# Recognition of a DUF3199 Family Protein by a Minibinder

A phenylalanine projects from a helix of the target, a DUF3199 family protein from Lachnospiraceae, with small alanines and charged side chains nearby. A 77-residue minibinder faces it with its second and third helices.

Target: MERPWVKPEQVKDYTSSAKVLQRSDTQLAFDIARAEKYVIYYTHNQFKTPEYSSRLPPDVTKAVILLAEAYAKQAIAQKDGMKKSEAFDDYSYTLDTDSNIADSLGLGAMLEDFVLPEEKGKVIMKLRRL

Starting binder: SLEEELEELIDSLVDIIENYAEELGVEIDAEELREFLIEIFEEEIDVENEEDFNFVLDAMPSFVEALKSEIEELKNQ

Structure prediction before any mutation:
């Protein structure tokens, strides 16, 4: 499956956030690209083998949409938080890492069947080679 | 410089989208598109950061598809 796997309209069709709906398609393309890159990183799978040539597994597509929406919300909150930090009090805020966002969305269960042996191979070698 | 390389990527995007718009018979202002992309990229990344530049390179197909979709919407007006 060639990237991009997901288009901005798919994120906009999913989200109920008015602020996410107001992001330009070009801005959403940043969020989607980041989400797709994280899914590849997490699974060690580029989804380029013949079984994915016509479509992705629905859970993978959904994981990308959920991550992209979360990244969009984080980008909006970062801009809003910077304005409040300048005007209000001395607390800075820290954006969540990619893995923390993925964990809070439960993406591990959605993606586990698609994780390639490279991560599983490391765990297997650490435990025992047979 | 990385800022110069980013501007070259933006010019490539503009060329791709201008050619696509021409194929569809949609008129666009290439200089306005260039300014729009410069503003967005300068807002979304640090133009002197190598990791951010590499991310933009990775995301180029996504930018192309997003902008093509906007051209298609203009055609259907």
């Amino acid at each position: 499956m060639e990237r991009p796997w997901v288009k901005p309209e798919q994120v906009k069709d999913y989200t109920s956030s008015a602020k996410v709906l107001q992001r330009s398609d070009t801005q959403l393309a940043f969020d989607i690209a980041r989400a797709e890159k994280y899914v590849i990183y997490y699974t060690h799978n580029q989804f380029k083998t013949p079984e994915y040539s016509s479509r992705l597994p629905p859970d993978v597509t959904k994981a990308v949409i959920l991550l992209a929406e979360a990244y969009a919300k984080q980008a909006i909150a970062q801009k809003d938080g910077m304005k409040k930090s300048e005007a209000f009090d001395d607390y800075s805020y820290t954006l969540d890492t990619d893995s923390n966002i993925a964990d809070s969305l439960g993406l591990g269960a959605m993606l586990e069947d698609f994780v390639l042996p490279e991560e599983k191979g490391k765990v297997i070698m650490k435990l025992r080679r047979l | 410089s990385l800022e110069e390389e980013l501007e070259e990527l933006i010019d490539s995007l503009v060329d791709i989208i201008e050619n696509y718009a021409e194929e569809l018979g949609v008129e666009i202002d290439a200089e306005e598109l260039r300014e729009f992309l410069i503003e967005i990229f300068e807002e979304e990344i640090d133009v002197e950061n190598e990791e951010d530049f590499n991310f933009v390179l990775d995301a180029m197909p996504s930018f192309v598809e997003a902008l093509k979709s906007e051209i298609e919407e203009l055609k259907n007006q």

All structures here are computed, as is every judgment that a change strengthens, weakens or preserves binding. Each mutant alters the working design, the best binder so far, and is compared with it.

## Mutant 1

Glu44→Met + Pro61→Trp is predicted to be strongly unfavorable, and no reliable binding mode emerges. Methionine cannot keep Glu44's salt bridge to target Arg23, while tryptophan adds bulk where proline only grazed target Arg3 and Pro4. Either could be responsible.

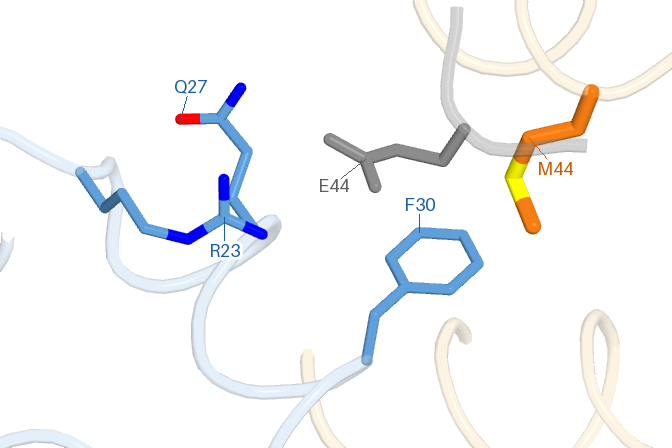
Glu44→Met overlaid on the earlier pose, with the old side chain gray, the new one orange and target Arg23, Gln27 and Phe30 blue. Here and below, any dashes link polar atoms that lie close in one sampled model; some don't hold up in repeat predictions, and the text doesn't count them.

## Mutant 2

With Ser62→Phe + Glu70→Ala, the binder is predicted to bind far worse, and its placement becomes uncertain. Alanine removes a like charge near target Asp25, but also the glutamate's packing there. Phenylalanine may fit poorly where serine skimmed target Pro4, Ala29 and Ala33.

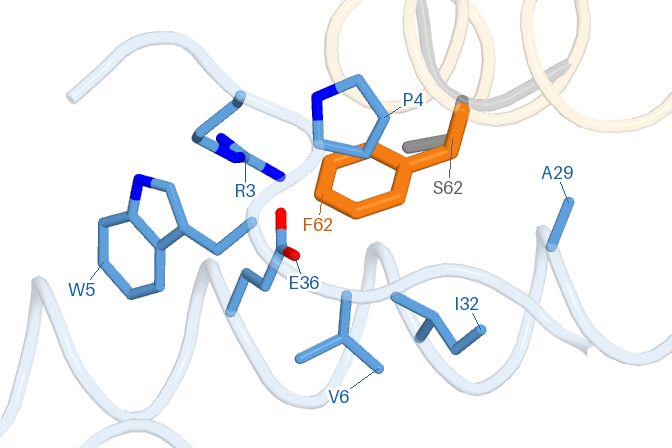
Ser62→Phe overlaid on the earlier pose, near target Pro4, Ala29, Ile32 and Glu36.

## Mutant 3

The expected effect of Ile45→Leu + Glu73→Lys on affinity is highly beneficial. Leucine, in the loop after the second helix, retains contact with target Phe30. On the third helix, lysine turns a repulsion from target Asp25 into a salt bridge, the likelier source of the gain, though neither change is tested alone. Both are carried forward.

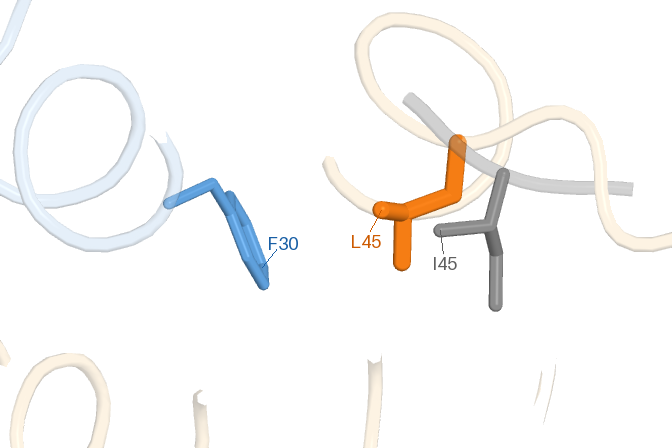
Ile45→Leu beside target Phe30.

## Mutant 4

Introduced into the working design, Glu43→Asp + Leu67→Phe is predicted to impair binding severely, leaving no dependable pose. Glu43 only brushed target Gln27 and Lys79, whereas Leu67 rested against target Thr26, where a rigid ring may be hard to accommodate.

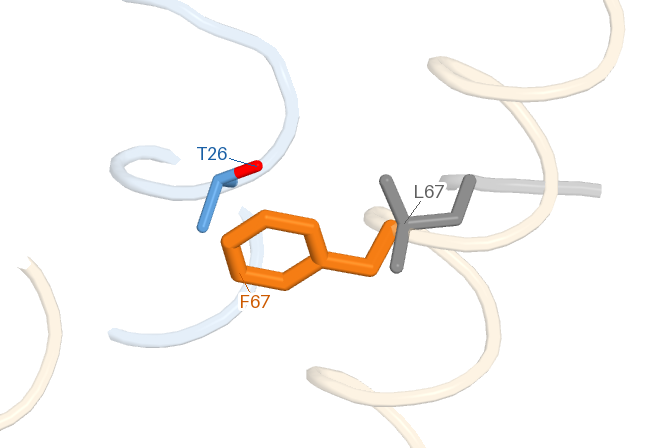
Leu67→Phe beside target Thr26.

## Mutant 5

The Phe36→Tyr + Glu43→Leu mutant's modelled engagement with the target fades sharply. Tyrosine gains a hydrogen bond to target Ser24, but leucine finds no lasting partner, and binder Glu44 loses its links to target Gln27 and Lys79. Removing an acid near that lysine may be the cost.

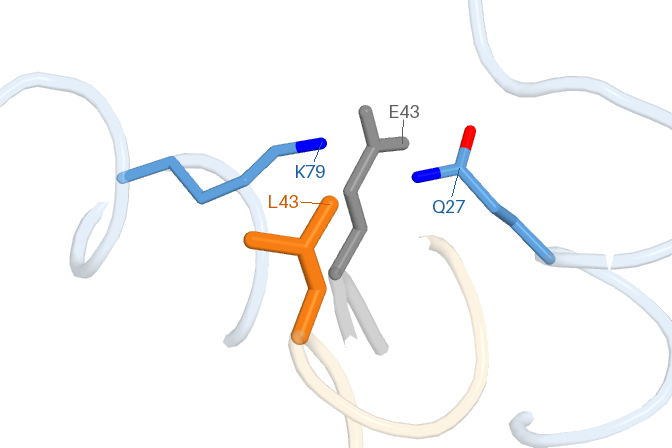
Glu43→Leu near target Gln27 and Lys79.

## Mutant 6

For Phe55→Arg + Lys73→Gln, affinity is estimated to be far below the working design's, with no trustworthy pose. Arginine brings positive charge to where a ring lay against target Phe30, Ala33 and Arg34, and neutral glutamine forfeits the salt bridge to target Asp25.

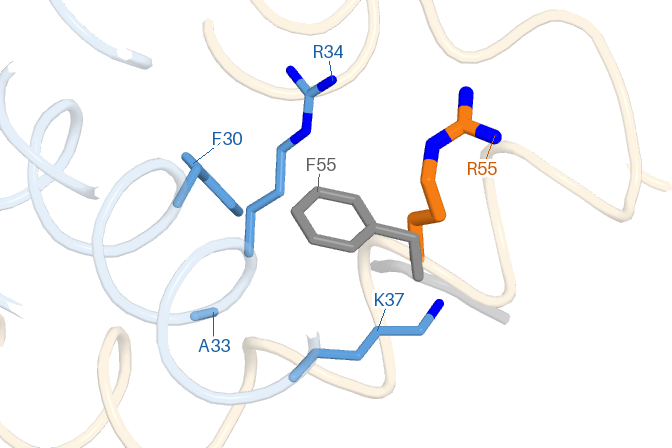
Phe55→Arg overlaid on the earlier pose, near target Phe30, Ala33, Arg34 and Lys37.

## Mutant 7

Glu44→Gly + Leu45→Met + Phe55→Met + Glu70→Lys is computed to be very unfavorable, and the complex is poorly defined. Much of the cover over target Phe30 is replaced at once, and glycine abandons salt bridges to target Arg23 and Lys79. Any benefit of lysine near target Asp25 is obscured.

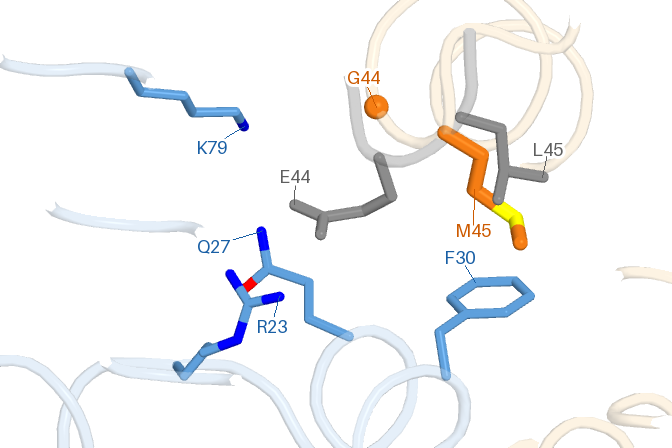
Glu44→Gly and Leu45→Met overlaid on the earlier pose, near target Arg23, Gln27, Phe30 and Lys79.

## Mutant 8

With Ile40→Tyr + Phe55→Leu, predicted binding is much poorer and no convincing arrangement is found. Tyrosine enlarges a residue that lightly touched target Thr26 and Phe30. Leucine is hydrophobic but may lack the breadth to span target Phe30, Ala33 and Arg34.

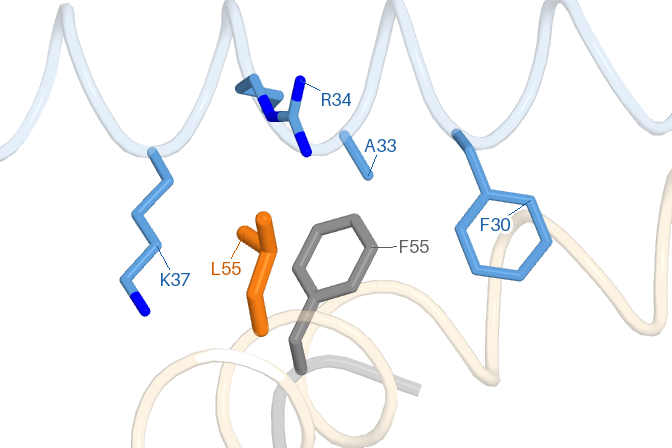
Phe55→Leu near target Phe30, Ala33, Arg34 and Lys37.

## Mutant 9

Ser62→His + Glu65→Tyr has a beneficial predicted effect on affinity. Serine met target Ala29; histidine also reaches Arg3, Pro4, Ile32 and Ala33, and hydrogen-bonds to target Glu36. That polar partner may explain why this ring fits where phenylalanine seemed not to. Tyrosine extends contact from target Pro4 to Lys7 and Pro8 and hydrogen-bonds to Glu9. Both changes are kept.

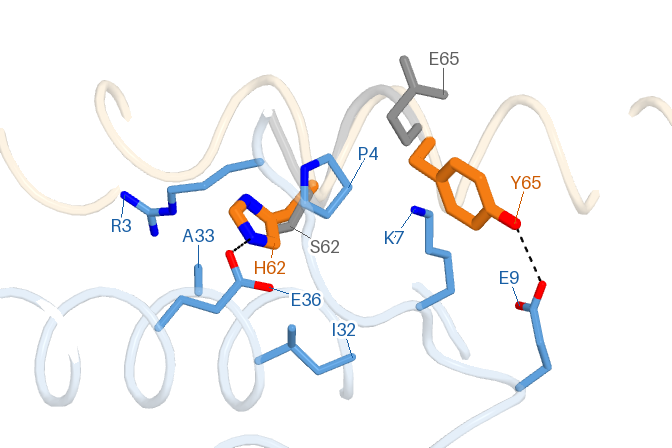
Ser62→His and Glu65→Tyr among target Arg3, Pro4, Lys7, Glu9, Ile32 and Glu36.

## Mutant 10

Placed in the working design, Glu44→Ala + Phe63→Leu is expected to impair binding. Alanine gives up the salt bridge to target Arg23 and the contact with Phe30. Leucine shifts from target Ala29 and Phe30 to Thr26, and binder Leu45 also leaves Phe30, so that ring is less well covered.

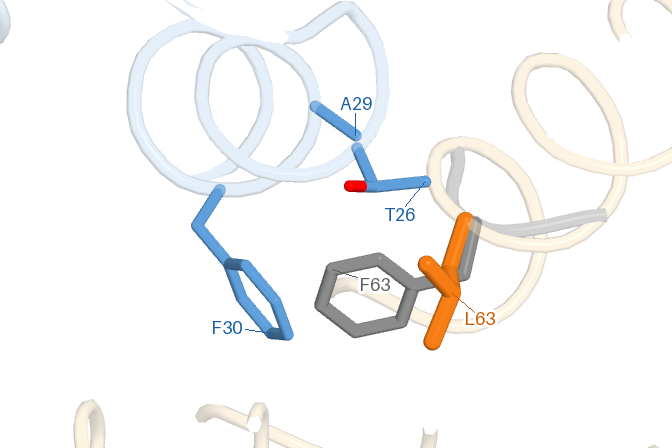
Phe63→Leu near target Thr26, Ala29 and Phe30.

## Mutant 11

With Phe36→Tyr + Glu43→Asp + Asn49→Ser + Phe63→Leu, modelled engagement intensifies. Tyrosine trades contact with target Thr26 for a hydrogen bond to Ser24, aspartate preserves a salt bridge to target Lys79, and loop residue 49 stays off the interface. Leucine holds target Phe30, now joined by binder Ala59.

All four are carried forward, with none individually credited. Their predicted gain suggests that Leu67→Phe, Glu43→Leu and Glu44→Ala were the liabilities in mutants 4, 5 and 10.

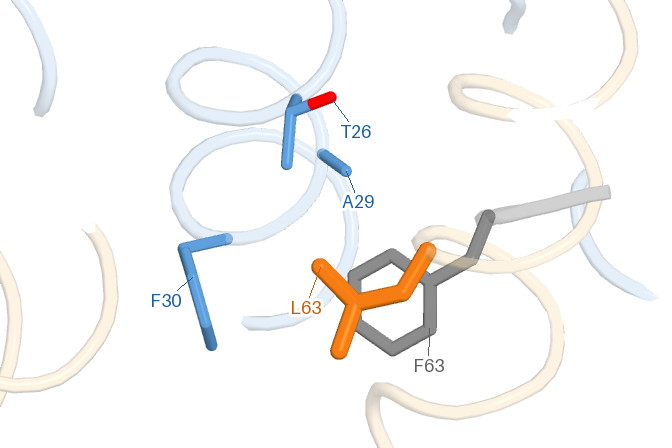
Phe63→Leu beside target Thr26, Ala29 and Phe30.

## Mutant 12

For Glu44→His + Pro61→His + Leu63→Phe + Ser69→Lys, estimated affinity is far lower than the working design's, and the binder shifts. His44 still meets target Phe30 but loses the bonds to Arg23 and Gln27, a plausible cause. Phe63 regains target Ala29, while positions 61 and 69 remain peripheral.

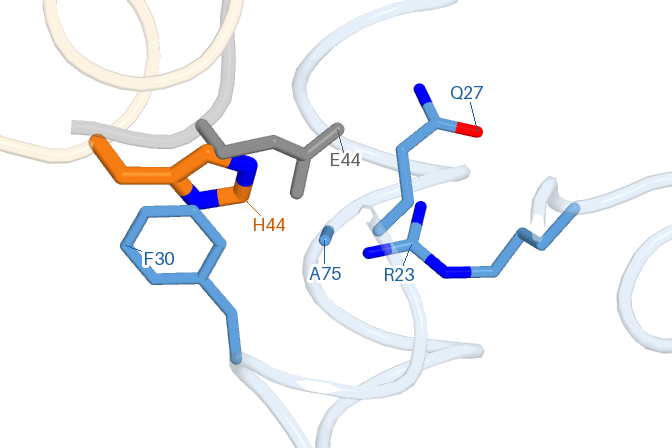
Glu44→His near target Arg23, Gln27, Phe30 and Ala75.

## Mutant 13

Glu48→Asp + Ala66→Gly has essentially no predicted effect. Loop residue 48 has no steady partner either way. Glycine loosens contact with target Asp25, perhaps offset as binder Ser69 meets that residue and the Leu67 backbone hydrogen-bonds to target Thr26. The working design stands.

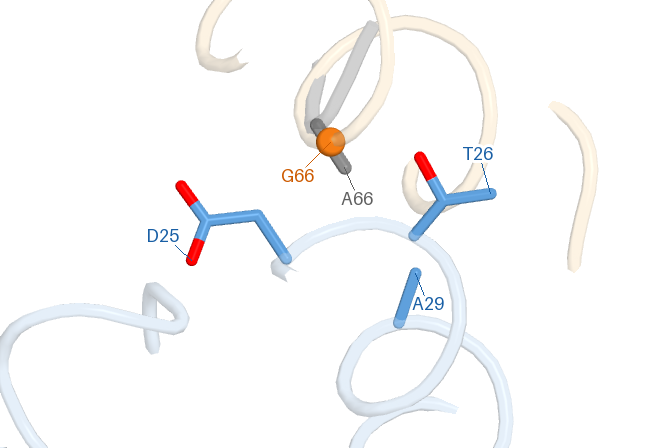
Ala66→Gly near target Asp25, Thr26 and Ala29.

## Mutant 14

With Leu37→Ser + Ile40→Ala + Asp43→Glu + Leu45→Ala, the binder is predicted to bind less well. Glutamate keeps the salt bridge to target Lys79 and adds a hydrogen bond to Gln27. However, the shortened residues 37, 40 and 45 withdraw from target Thr26, Gln27 and Phe30, respectively, which probably outweighs it.

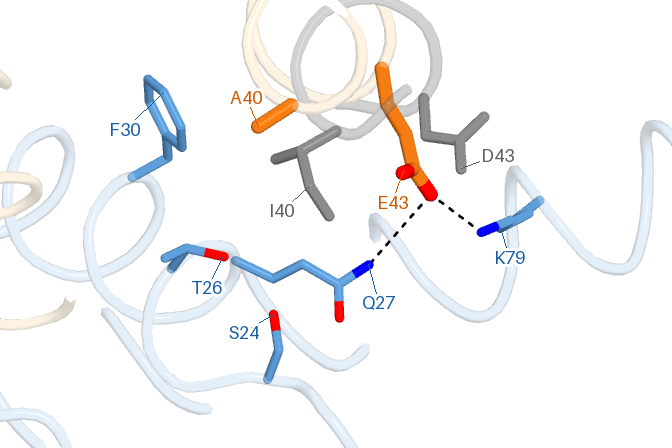
Asp43→Glu and Ile40→Ala near target Thr26, Gln27, Phe30 and Lys79.

## Mutant 15

The expected effect of Ile40→Asn + Phe41→Val on affinity is detrimental. Polar asparagine contacts target Thr26 instead of Gln27, and valine scarcely reaches target Phe30, against which the larger ring had rested. Thinner hydrophobic packing is the likely cost.

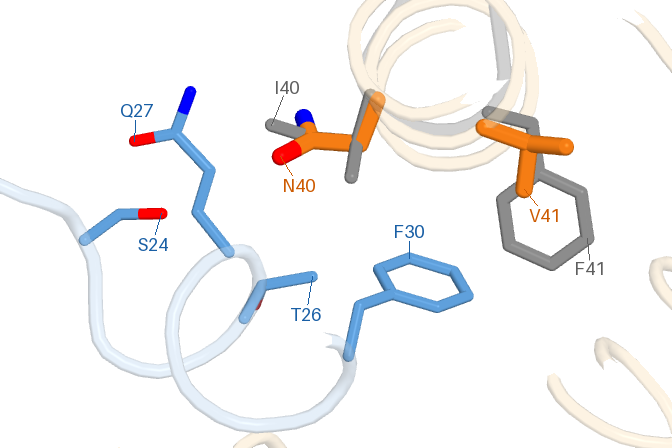
Ile40→Asn and Phe41→Val near target Thr26, Gln27 and Phe30.

## Mutant 16

Glu31→Asp + Ala66→Gly leaves predicted binding about the same and is not adopted. Binder residue 31 makes no lasting target contact, and glycine brings the same rearrangement around target Asp25 and Thr26 as in mutant 13. The alanine's methyl group appears dispensable.

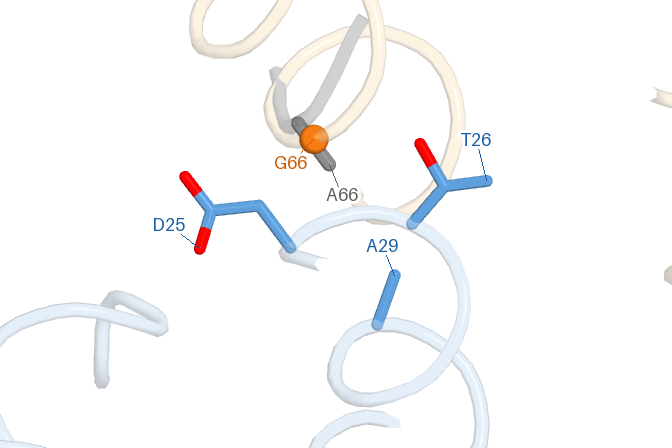
Ala66→Gly beside target Asp25, Thr26 and Ala29.

## Mutant 17

With Leu45→Ile + Glu50→Arg + Leu63→Phe + Tyr65→Phe, modelled engagement remains steady, so the working design is retained. Ile45 and Phe63 both meet target Phe30, although binder Phe55 and Ala59 lose it, and Arg50 has no partner. Phe65 keeps target Pro4, Lys7 and Pro8 without the hydrogen bond to Glu9, suggesting that the ring matters more than its hydroxyl.

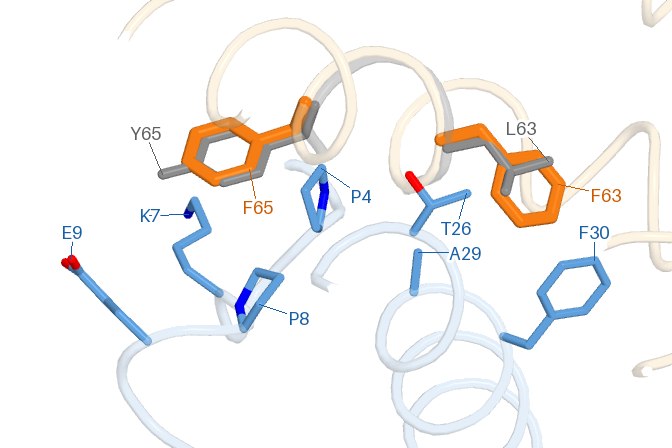
Tyr65→Phe and Leu63→Phe near target Pro4, Lys7, Pro8, Glu9, Ala29 and Phe30.

## What the target asks of a binder

The best design is mutant 11, which includes the changes of mutants 3 and 9. It is predicted to bind far better than the starting binder, through a confidently modelled interface.

Final binder: SLEEELEELIDSLVDIIENYAEELGVEIDAEELREYLIEIFEDELDVESEEDFNFVLDAMPHLVYALKSEIEKLKNQ

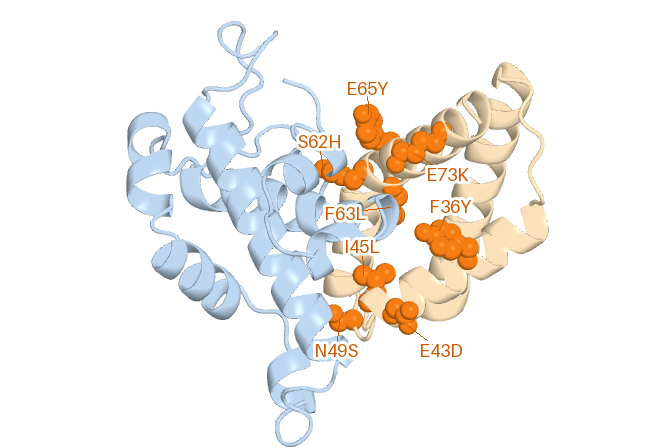
The final complex, with the target pale blue, the binder pale orange and side chains that differ from the start as orange spheres.

The predictions favor a hydrophobic enclosure for target Phe30, with aromatic rings at binder positions 41 and 55, leucine or isoleucine at 45, leucine or phenylalanine at 63, and isoleucine nearby at 40. Around it they favor complementary charges: Glu44 for target Arg23, an acid at 43 for target Lys79, and Lys73 for target Asp25. Binder His62 and an aromatic residue at 65 extend the interface toward the target's N-terminal segment, while Tyr36 offers a hydrogen bond to target Ser24.

Every mutant that replaces Glu44 or Phe55 fares worse in the models, though always alongside other changes. With the same caution, the predictions argue against shrinking the side chains around target Phe30, removing the acid at binder position 43, or placing phenylalanine at 62 or 67.